The starting design is a 112-residue nanobody, modelled against ureidoglycolate hydrolase from Bacillales. Its three binding loops, CDR1, CDR2 and CDR3, all reach the target, as does part of its framework. Every structure and binding outcome here is computed, and none is measured.

Target sequence: MHIQLQNITEESFAPYGTIIALNPDSTERFQVVLAEEDVPGWRIAVSNLTNKRTVKSLGMHPNTRESFEPLCGIAVIVVATKDEPDKIQSFLLDKPICLFKDTWHQLIALSEIASVKIIENANDIESNGHILAQEFKVGLIGE

Starting design: EVQLVESGGGLVQAGGSLRLSCVASGIDGLKYEYAWYRQPPGNERDWVATIKFSSTYYADSVKGRFTVSRDNAKNTLYLQMNSLEPEDTATYYCWDANRYIWGQGTLVTVSS

This is the structural model for those sequences.
């Protein structure tokens, strides 16, 4: 099966996470996008993604936020809400975002290689997996 | 402890208006991102509206009819719902995206 690639907008991405960007309606030079108290440390990681264009499974973390910032190449993030893991949406990861806790996700590259920066809790990360009922291919419009 | 409590739900005729309130306790002001969701009977929760700083965003189904706002001095998030339709019948929840906290919900029933 194929899923169509979407752009990340405040409306399209609202159920899945927060866009890390300046608020266009604010004149404040310094803007805190989100903040979380009492985290068990935080870490910065980088993930290398390869061009597979297929999605078979999703991961989810109920107890940490996870931000993704595109670094190199062209990355895609595939997401679903907690209660509907098989209702996936595919987004071009062209800007930094932070997933809500409990958001099902998977990353792939559209370029041969892509990399993303990740910020999350340093410790005590619970991970859940979901195997999709069908394998999905992520394609550009017309593929 | 941070808690969100919605109120203002009830029965309203189609075409009518209703204002929901969500009072937050245990915090100093409504900062960052807050949202309203709704759960129609027998269905999953659907996103309705988000407020981030001074910007507001709406699902297509409510654009032009609903307005989200907040009063940080009262720790209260509002949803003004105008031109209500039977399809707006749902339990409405407020959501603190930063703390990952849901309210208990308030039922809105729109009669034809």
């Amino acid at each position: 099966m194929h899923i169509q690639l979407q752009n990340i907008t405040e409306e399209s991405f609202a159920p899945y996470g927060t866009i890390i960007a300046l608020n266009p309606d604010s004149t404040e030079r310094f803007q805190v996008v989100l903040a979380e108290e009492d985290v068990p440390g935080w870490r910065i990681a980088v993930s290398n993604l390869t061009n597979k264009r297929t999605v078979k499974s999703l991961g989810m973390h109920p107890n940490t936020r996870e931000s993704f910032e595109p670094l190199c190449g062209i990355a895609v993030i595939v997401v679903a809400t907690k209660d509907e893991p098989d209702k996936i949406q595919s987004f071009l990861l062209d800007k930094p975002i932070c997933l809500f806790k409990d958001t099902w996700h998977q990353l792939i590259a559209l370029s041969e290689i892509a990399s993303v920066k990740i910020i999350e809790n340093a410790n005590d990360i619970e991970s859940n997996g979901h195997i999709l009922a069908q394998e999905f291919k992520v394609g550009l419009i017309g593929e | 402890e941070v808690q969100l409590v919605e109120s203002g739900g009830g029965l309203v005729q189609a075409g009518g208006s209703l204002r929901l309130s969500c009072v937050a306790s245990g915090i100093d002001g409504l900062k960052y991102e807050y949202a309203w969701y709704r759960q129609p009977p027998g269905n999953e929760r659907d996103w309705v509206a988000t407020i981030k700083f001074s910007s507001t965003y709406y699902a297509d189904s409510v654009k032009g009819r609903f307005t989200v706002s907040r009063d940080n001095a009262k720790n209260t998030l509002y949803l003004q719902m105008n031109s209500l339709e039977p399809e707006d019948t749902a339990t409405y929840y407020c959501w603190d995206a930063n703390r990952y906290i849901w309210g208990q919900g308030t039922l809105v029933t729109v009669s034809s």

Residues are numbered sequentially along each chain, not by an antibody scheme. In CDR1, the binder's Y32 lies against the target's V32, L34 and A35, while its E33 hydrogen bonds to the target's T18. CDR2 faces the target's E10, N23 and D25. The framework residue W47 rests on a target helix at E11 and A14, and CDR3 reaches the target's A35, R65 and the loop from F100 to D102. Each variant is made from the best design so far and compared with it.

Problem: What does N98V, in CDR3, do to the binder's affinity for the target?

Solution: It lowers the predicted affinity. The binder's N98 sits against the target's L34 and A35 and hydrogen bonds to the backbone of A35, while its own backbone bonds to the target's R65. Valine suits greasy neighbors, but its side chain cannot hydrogen bond, which may be the cost. The variant has no reliable pose in which to check this, and we keep N98.

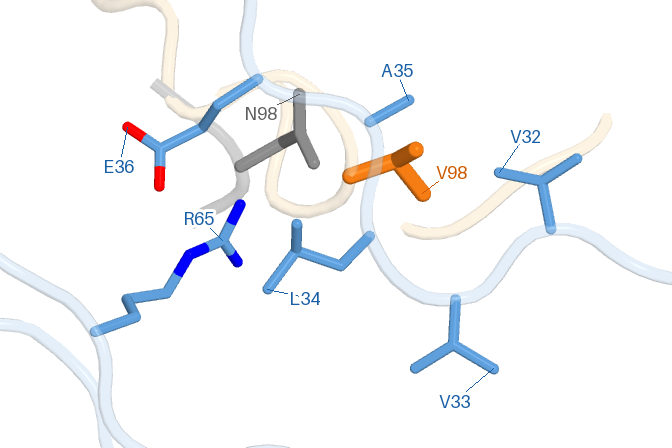
N98V near the target's L34, A35 and R65, with the old side chain gray, the new one orange and target residues blue. Here and below, any dashes link polar atoms that lie close in one sampled model; only those that persist from model to model count as bonds in the text.

Problem: Would ordering R99W, in CDR3, give us a better binder?

Solution: No, a much worse one is predicted. The binder's R99 only grazes the target's R65, and with tryptophan there the model finds no convincing placement for the binder. So faint a contact does not explain so large a loss. R99 stays.

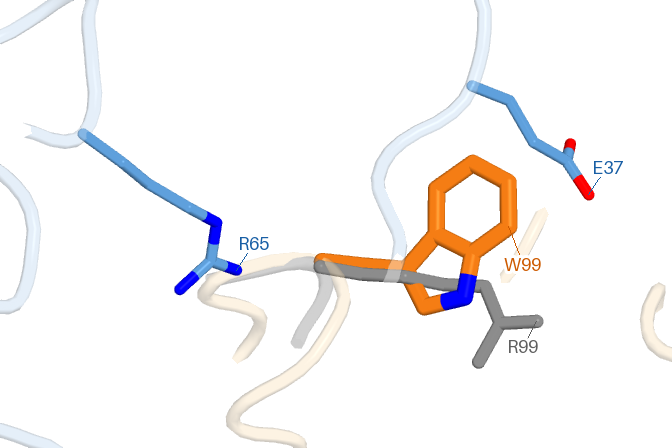
R99W, overlaid on the earlier pose, near the target's E37 and R65.

Problem: Is the pair Y32E and Y100L, in CDR1 and CDR3, positive, negative or null for affinity?

Solution: Negative, by the prediction. Glutamate puts a charge where the binder's Y32 covers the target's nonpolar V32, L34 and A35. Leucine gives up the hydrogen bonds that the binder's Y100 makes to the target's D102 and the backbone of K101. Either could hurt, but they come together and the pose is uncertain, so we cannot divide the blame. Neither is kept.

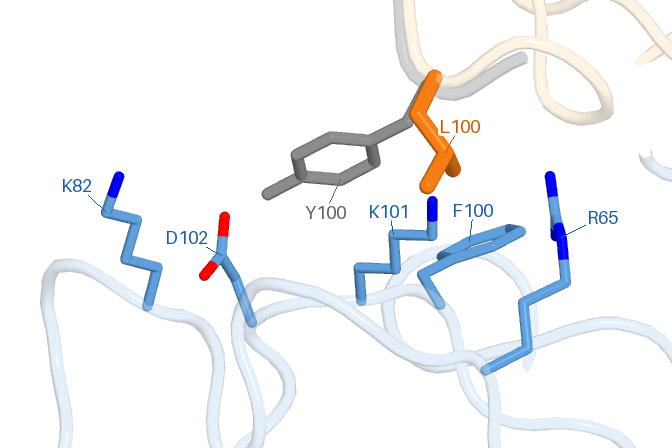
Y100L, overlaid on the earlier pose, near the target's F100, K101 and D102.

Problem: May I ask whether N98M is bad news for binding?

Solution: Yes, the model expects weaker binding. Methionine is more flexible than valine and might mold itself to the target's L34 and A35, yet no dependable pose emerges. It too lacks the amide with which N98 bonds to the backbone of A35, so the same explanation is plausible. We leave it behind.

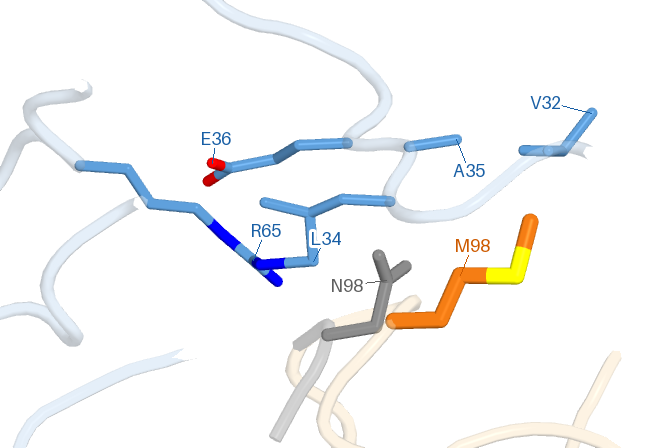
N98M near the target's L34, A35 and R65.

Problem: What does N98L do to affinity?

Solution: Predicted affinity falls, and the starting design remains the best design so far. Leucine is close to asparagine in size and branching but cannot supply its hydrogen bond to the target's A35. The pose is again unresolved. With valine, methionine and leucine all losing, we can infer that this position needs its polar group despite the nonpolar side chains nearby.

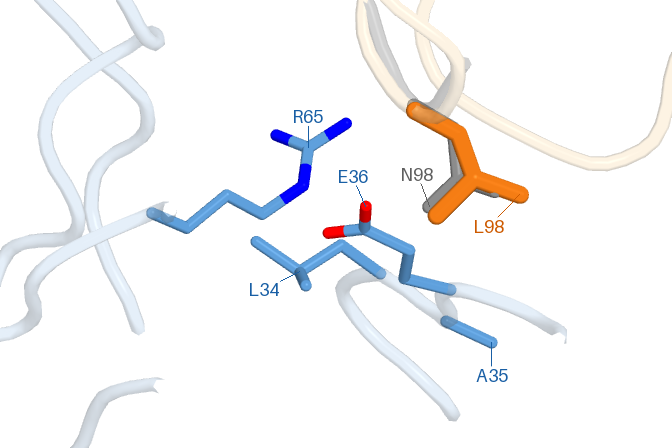
N98L, overlaid on the earlier pose, near the target's L34, A35 and R65.

Problem: Would F53N in CDR2, together with Y100F in CDR3, give us a better binder?

Solution: No, a worse one is expected, and both are dropped. The binder's F53 leans on the target's N23, and asparagine offers less surface for that. Y100F keeps the ring but removes the hydroxyl, leaving the side chain unable to hydrogen bond near the target's K101 and D102. With two changes and no trustworthy pose, the cause stays open.

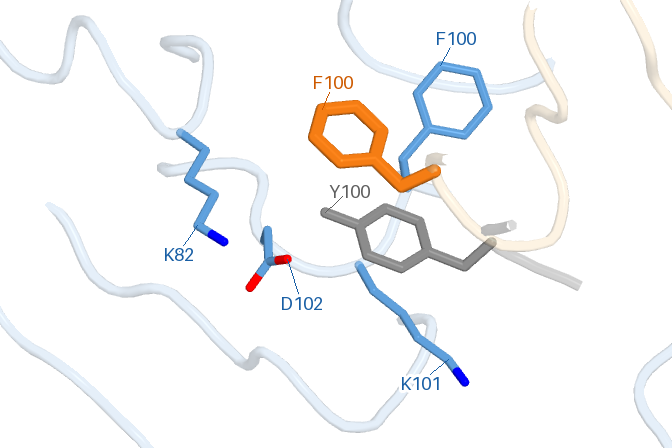
Y100F near the target's F100, K101 and D102.

Problem: How should we rate R99I: positive, negative or null?

Solution: Strongly negative, according to the model, which cannot settle on a pose. Like tryptophan, isoleucine replaces a charged side chain with a hydrophobic one. The binder's R99 may help shape CDR3 or favor its exposure to water, but that is a guess, since its light touch on the target's R65 explains little. We retain the arginine.

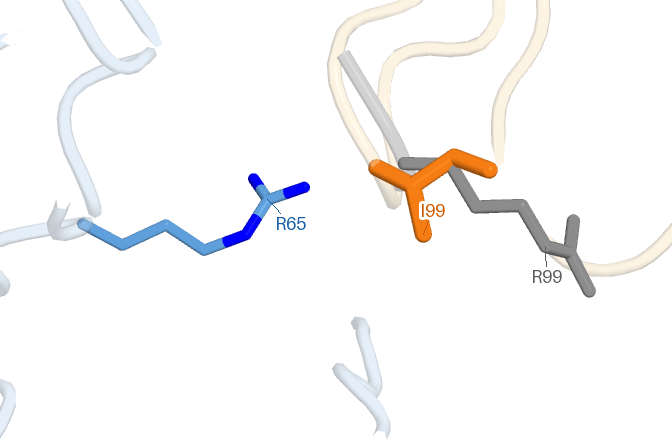
R99I, overlaid on the earlier pose, near the target's R65.

Problem: Is K52W, in CDR2, bad news for binding?

Solution: Yes, predicted binding weakens. The binder's K52 lies along the target's E10 and forms a salt bridge with it, while its backbone hydrogen bonds to the target's N23. Tryptophan is bulky and neutral, so it cannot replace the charge pairing. No clear pose results, and the lysine stays.

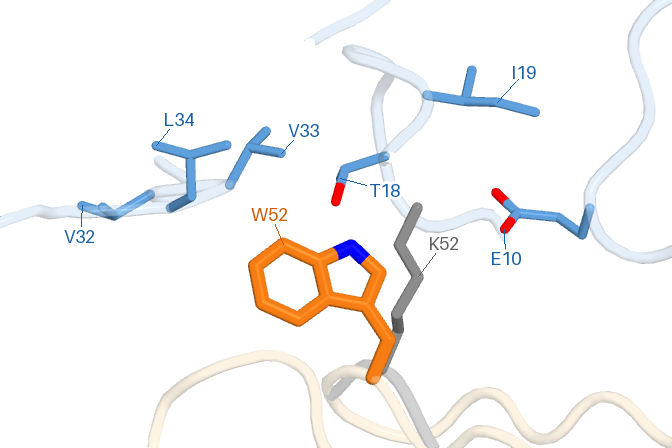
K52W, overlaid on the earlier pose, near the target's E10, T18 and V33.

Problem: What does K52Y do to affinity?

Solution: It lowers the computed affinity sharply and is discarded. Tyrosine can hydrogen bond, but it has no positive charge for the target's E10, and the binder's placement is again in doubt. Both aromatic replacements suggest that this spot prefers a slender cation, though nothing here shows why tyrosine fares worse than tryptophan.

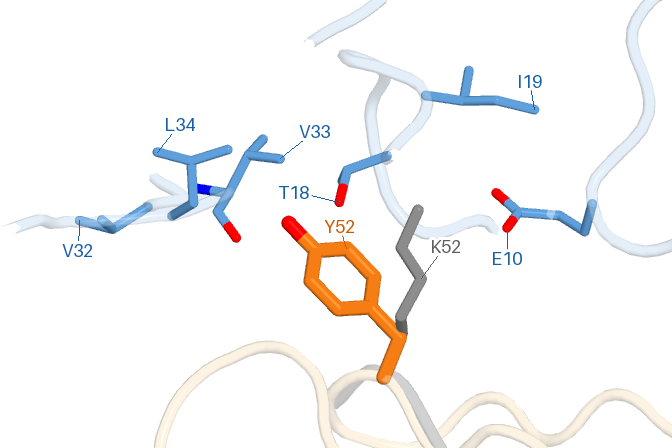
K52Y, overlaid on the earlier pose, near the target's E10, T18 and V33.

Problem: Would ordering A97P, in CDR3, give us a better binder?

Solution: Yes, a much better one is predicted. Proline keeps alanine's contact with the target's F100, although the backbone hydrogen bond to the target's R65 goes. The pose shifts: the binder's K31 gains a salt bridge to the target's E37, and its W47 and K52 gain contacts with the target's E10 and T18, respectively. Other contacts lapse, including that of the binder's F53 with the target's N23. Proline restricts the backbone, so it may hold CDR3 in a favorable shape while its ring meets the aromatic F100. This variant becomes the best design so far.

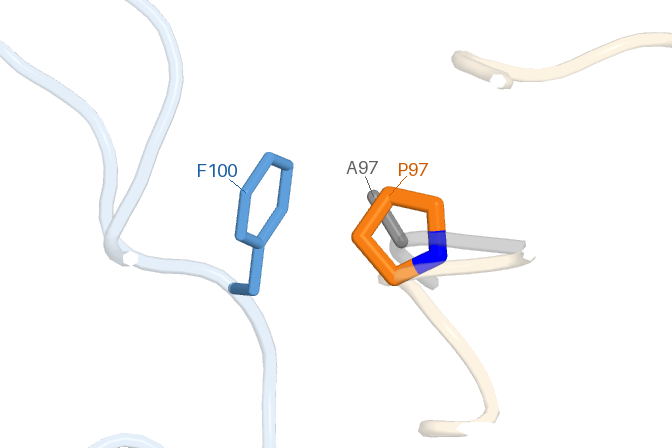
A97P beside the target's F100, with the old binder overlaid on the new pose.

Problem: Is D28K, in CDR1, positive, negative or null for affinity?

Solution: Null, most likely, as predicted binding is about the same. Neither aspartate nor lysine makes lasting contact with the target here, which probably explains why even a charge reversal matters so little. We continue with A97P alone.

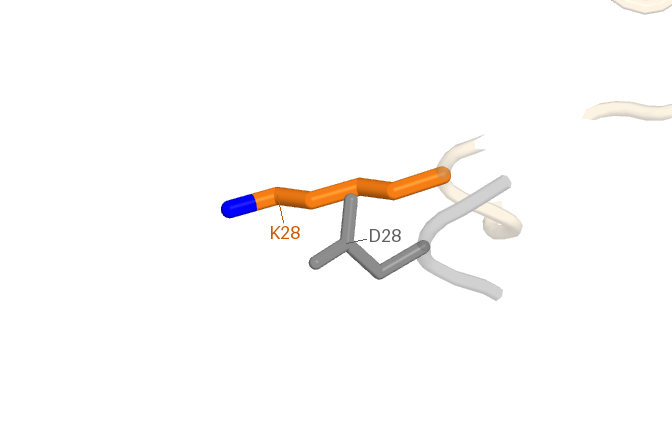
D28K, with no target residue close enough to be drawn.

Problem: Are G29S in CDR1 and Y100N in CDR3, taken together, bad news for binding?

Solution: No, the prediction is good news, and both are carried forward. The binder's position 29 stays clear of the target with either residue. In the A97P design, the binder's Y100 rests against the target's K82 and D83. Asparagine instead lies against the target's K101 and hydrogen bonds to D102 and the backbone of P62, a good use for a compact amide.

The pose moves again. The binder's Y32 gains contact with the target's V33 and L34, while its K31 loses the salt bridge to E37 and its W47 leaves E10 and E11. Y100N has the more visible role, but serine could alter the shape of CDR1, so the credit belongs to the pair.

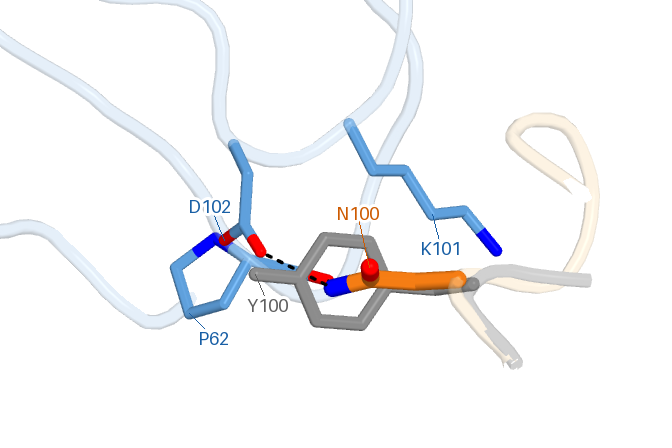
Y100N near the target's P62, K101 and D102, with the old binder overlaid on the new pose.

Problem: What do E33S in CDR1 and N98K in CDR3 jointly do to affinity?

Solution: They cause a large predicted drop. The binder's E33 hydrogen bonds to the target's T18 and touches F100, whereas the shorter serine holds no steady contact. The binder's N98, now hydrogen bonded to the target's R65 and the backbones of A35 and K101, becomes a lysine that pairs with the target's E36 in a different pose. That salt bridge apparently cannot repay what is lost, though we cannot say which mutation costs more. Neither is kept.

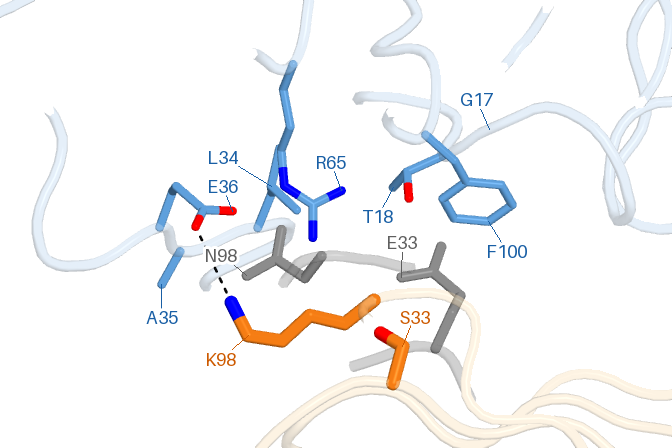
E33S and N98K near the target's T18, A35, E36, R65 and F100.

Problem: Would ordering F53R, in CDR2, give us a better binder?

Solution: Yes, the model expects a better one. By now the binder's F53 only brushes the target's N23, V32 and V33. Arginine lies against V33 and hydrogen bonds to the backbone of the target's A21, so its length and polar tip seem to suit this spot. The binder's T50 and K52 also gain contact with the target's A14, although its N98 loses the bond to A35. F53R joins the best design so far.

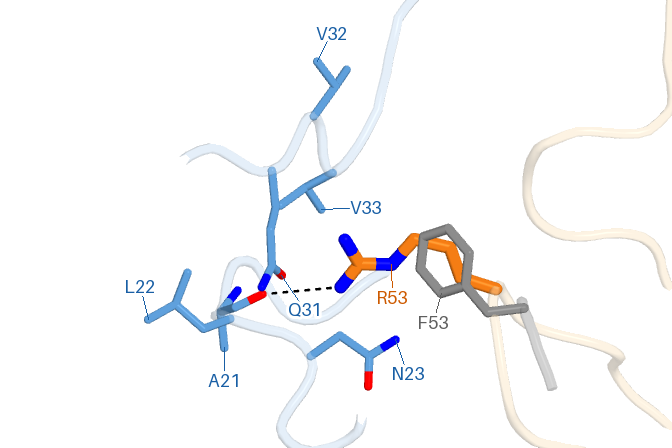
F53R near the target's A21, N23, V32 and V33.

Problem: How should we rate T50L, in CDR2: positive, negative or null?

Solution: Negative, in the model's estimate. The binder's T50 touches the target's A14 and hydrogen bonds to its backbone. Leucine keeps the touch and reaches the target's F100, but loses the bond. The binder's K52 also loses its close fit against E10 and A14, and its P97 loses a backbone bond to the target's K101. The larger side chain may be nudging its neighbors out of place, and we keep threonine.

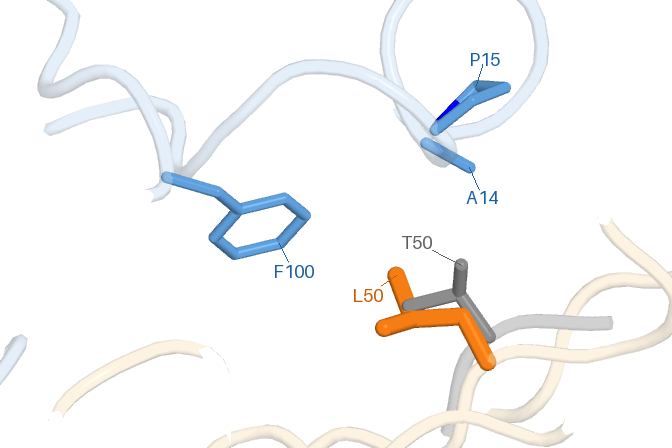
T50L near the target's A14, P15 and F100.

Problem: Is Y32L, in CDR1, bad news for binding?

Solution: Yes, weaker binding is predicted. The binder's Y32 spreads across the target's V33, L34 and A35, while leucine only skims V32 and V33. The binder's E33 gains a salt bridge to the target's R65, but its K52 fits less closely against E10 and A14. Hydrophobicity alone seems insufficient without the ring's reach and breadth, so Y32 stays.

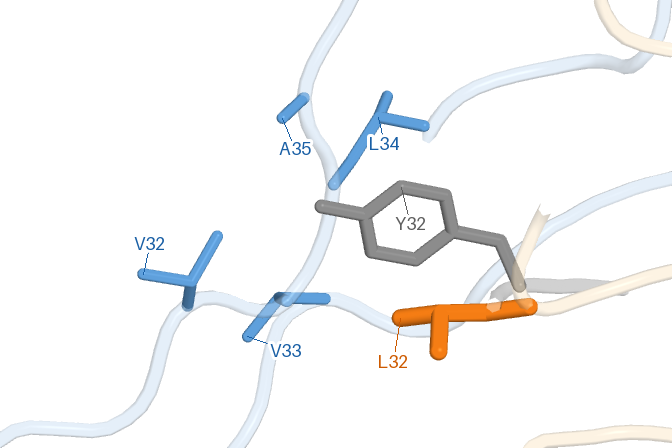
Y32L near the target's V32, V33, L34 and A35.

Problem: What does Y57R, in CDR2, do to affinity?

Solution: It greatly lowers the predicted affinity and is set aside. The binder's Y57 covers the target's helix at E10, E11 and A14. Arginine gains a salt bridge to E10 and a hydrogen bond to the target's N23, but gives up E11 and A14. The pose shifts, and the binder's Y32 slips off the target's V33 and L34. The new polar bonds seem a poor trade for a ring seated on the helix.

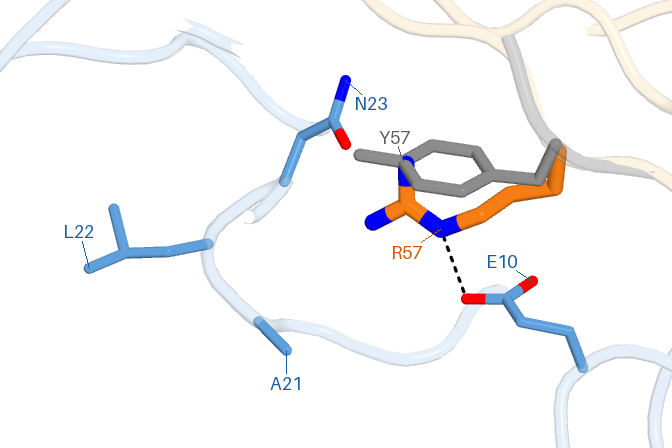
Y57R near the target's E10 and N23, with the old binder overlaid on the new pose.

Problem: Would ordering Y57Q give us a better binder?

Solution: No, a much worse one is predicted, and we keep Y57. Of tyrosine's contacts, glutamine retains only the target's E10. The pose shifts here too, bringing the binder's W47 onto E10 and E11 and drawing its Y32 away from V33 and L34. Since charged and neutral replacements behave alike, the missing ring is the likely cause.

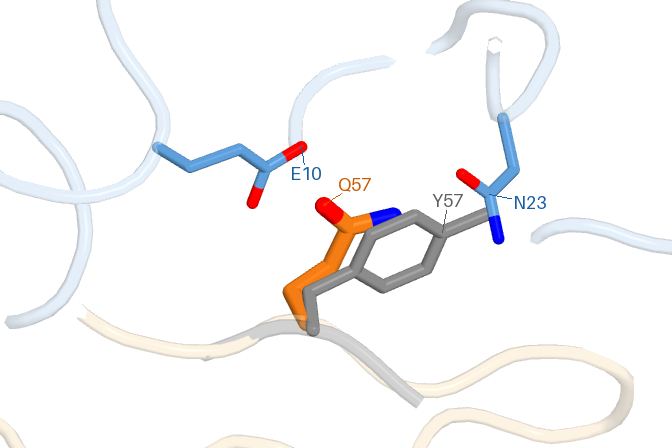
Y57Q near the target's E10 and N23, with the old binder overlaid on the new pose.

The best design overall carries G29S, F53R, A97P and Y100N. It is predicted to bind much better than the starting design, with a confidently modelled interface.

Final design: EVQLVESGGGLVQAGGSLRLSCVASGIDSLKYEYAWYRQPPGNERDWVATIKRSSTYYADSVKGRFTVSRDNAKNTLYLQMNSLEPEDTATYYCWDPNRNIWGQGTLVTVSS

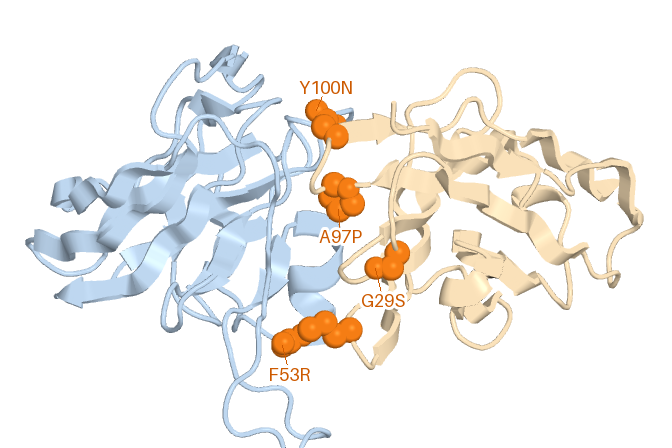
The final complex, with the target pale blue, the binder pale orange and the side chains that differ from the start as orange spheres.

What, then, does this target want from a binder? The predictions favor broad aromatic side chains at binder position 57, over the target's helix from E10 to A14, and at 32, over the target's V33 to A35. In CDR2 they favor a small hydrogen bonder at 50 for the backbone of the target's A14, lysine at 52 for its E10, and arginine at 53 to reach its A21. In CDR3 they favor proline at 97 against the target's F100 and asparagine at 98 near its R65 and K101. The binder's N100, bonding to the target's P62 and D102, and its E33, bonding to T18, also belong to the favored interface, though each is changed only alongside another mutation.

The predictions disfavor hydrophobic replacements at binder positions 50, 98 and 99, aromatics at 52, and giving up the rings at 32 and 57. They also warn against trusting a new salt bridge when it comes at the expense of contacts that already seat the binder.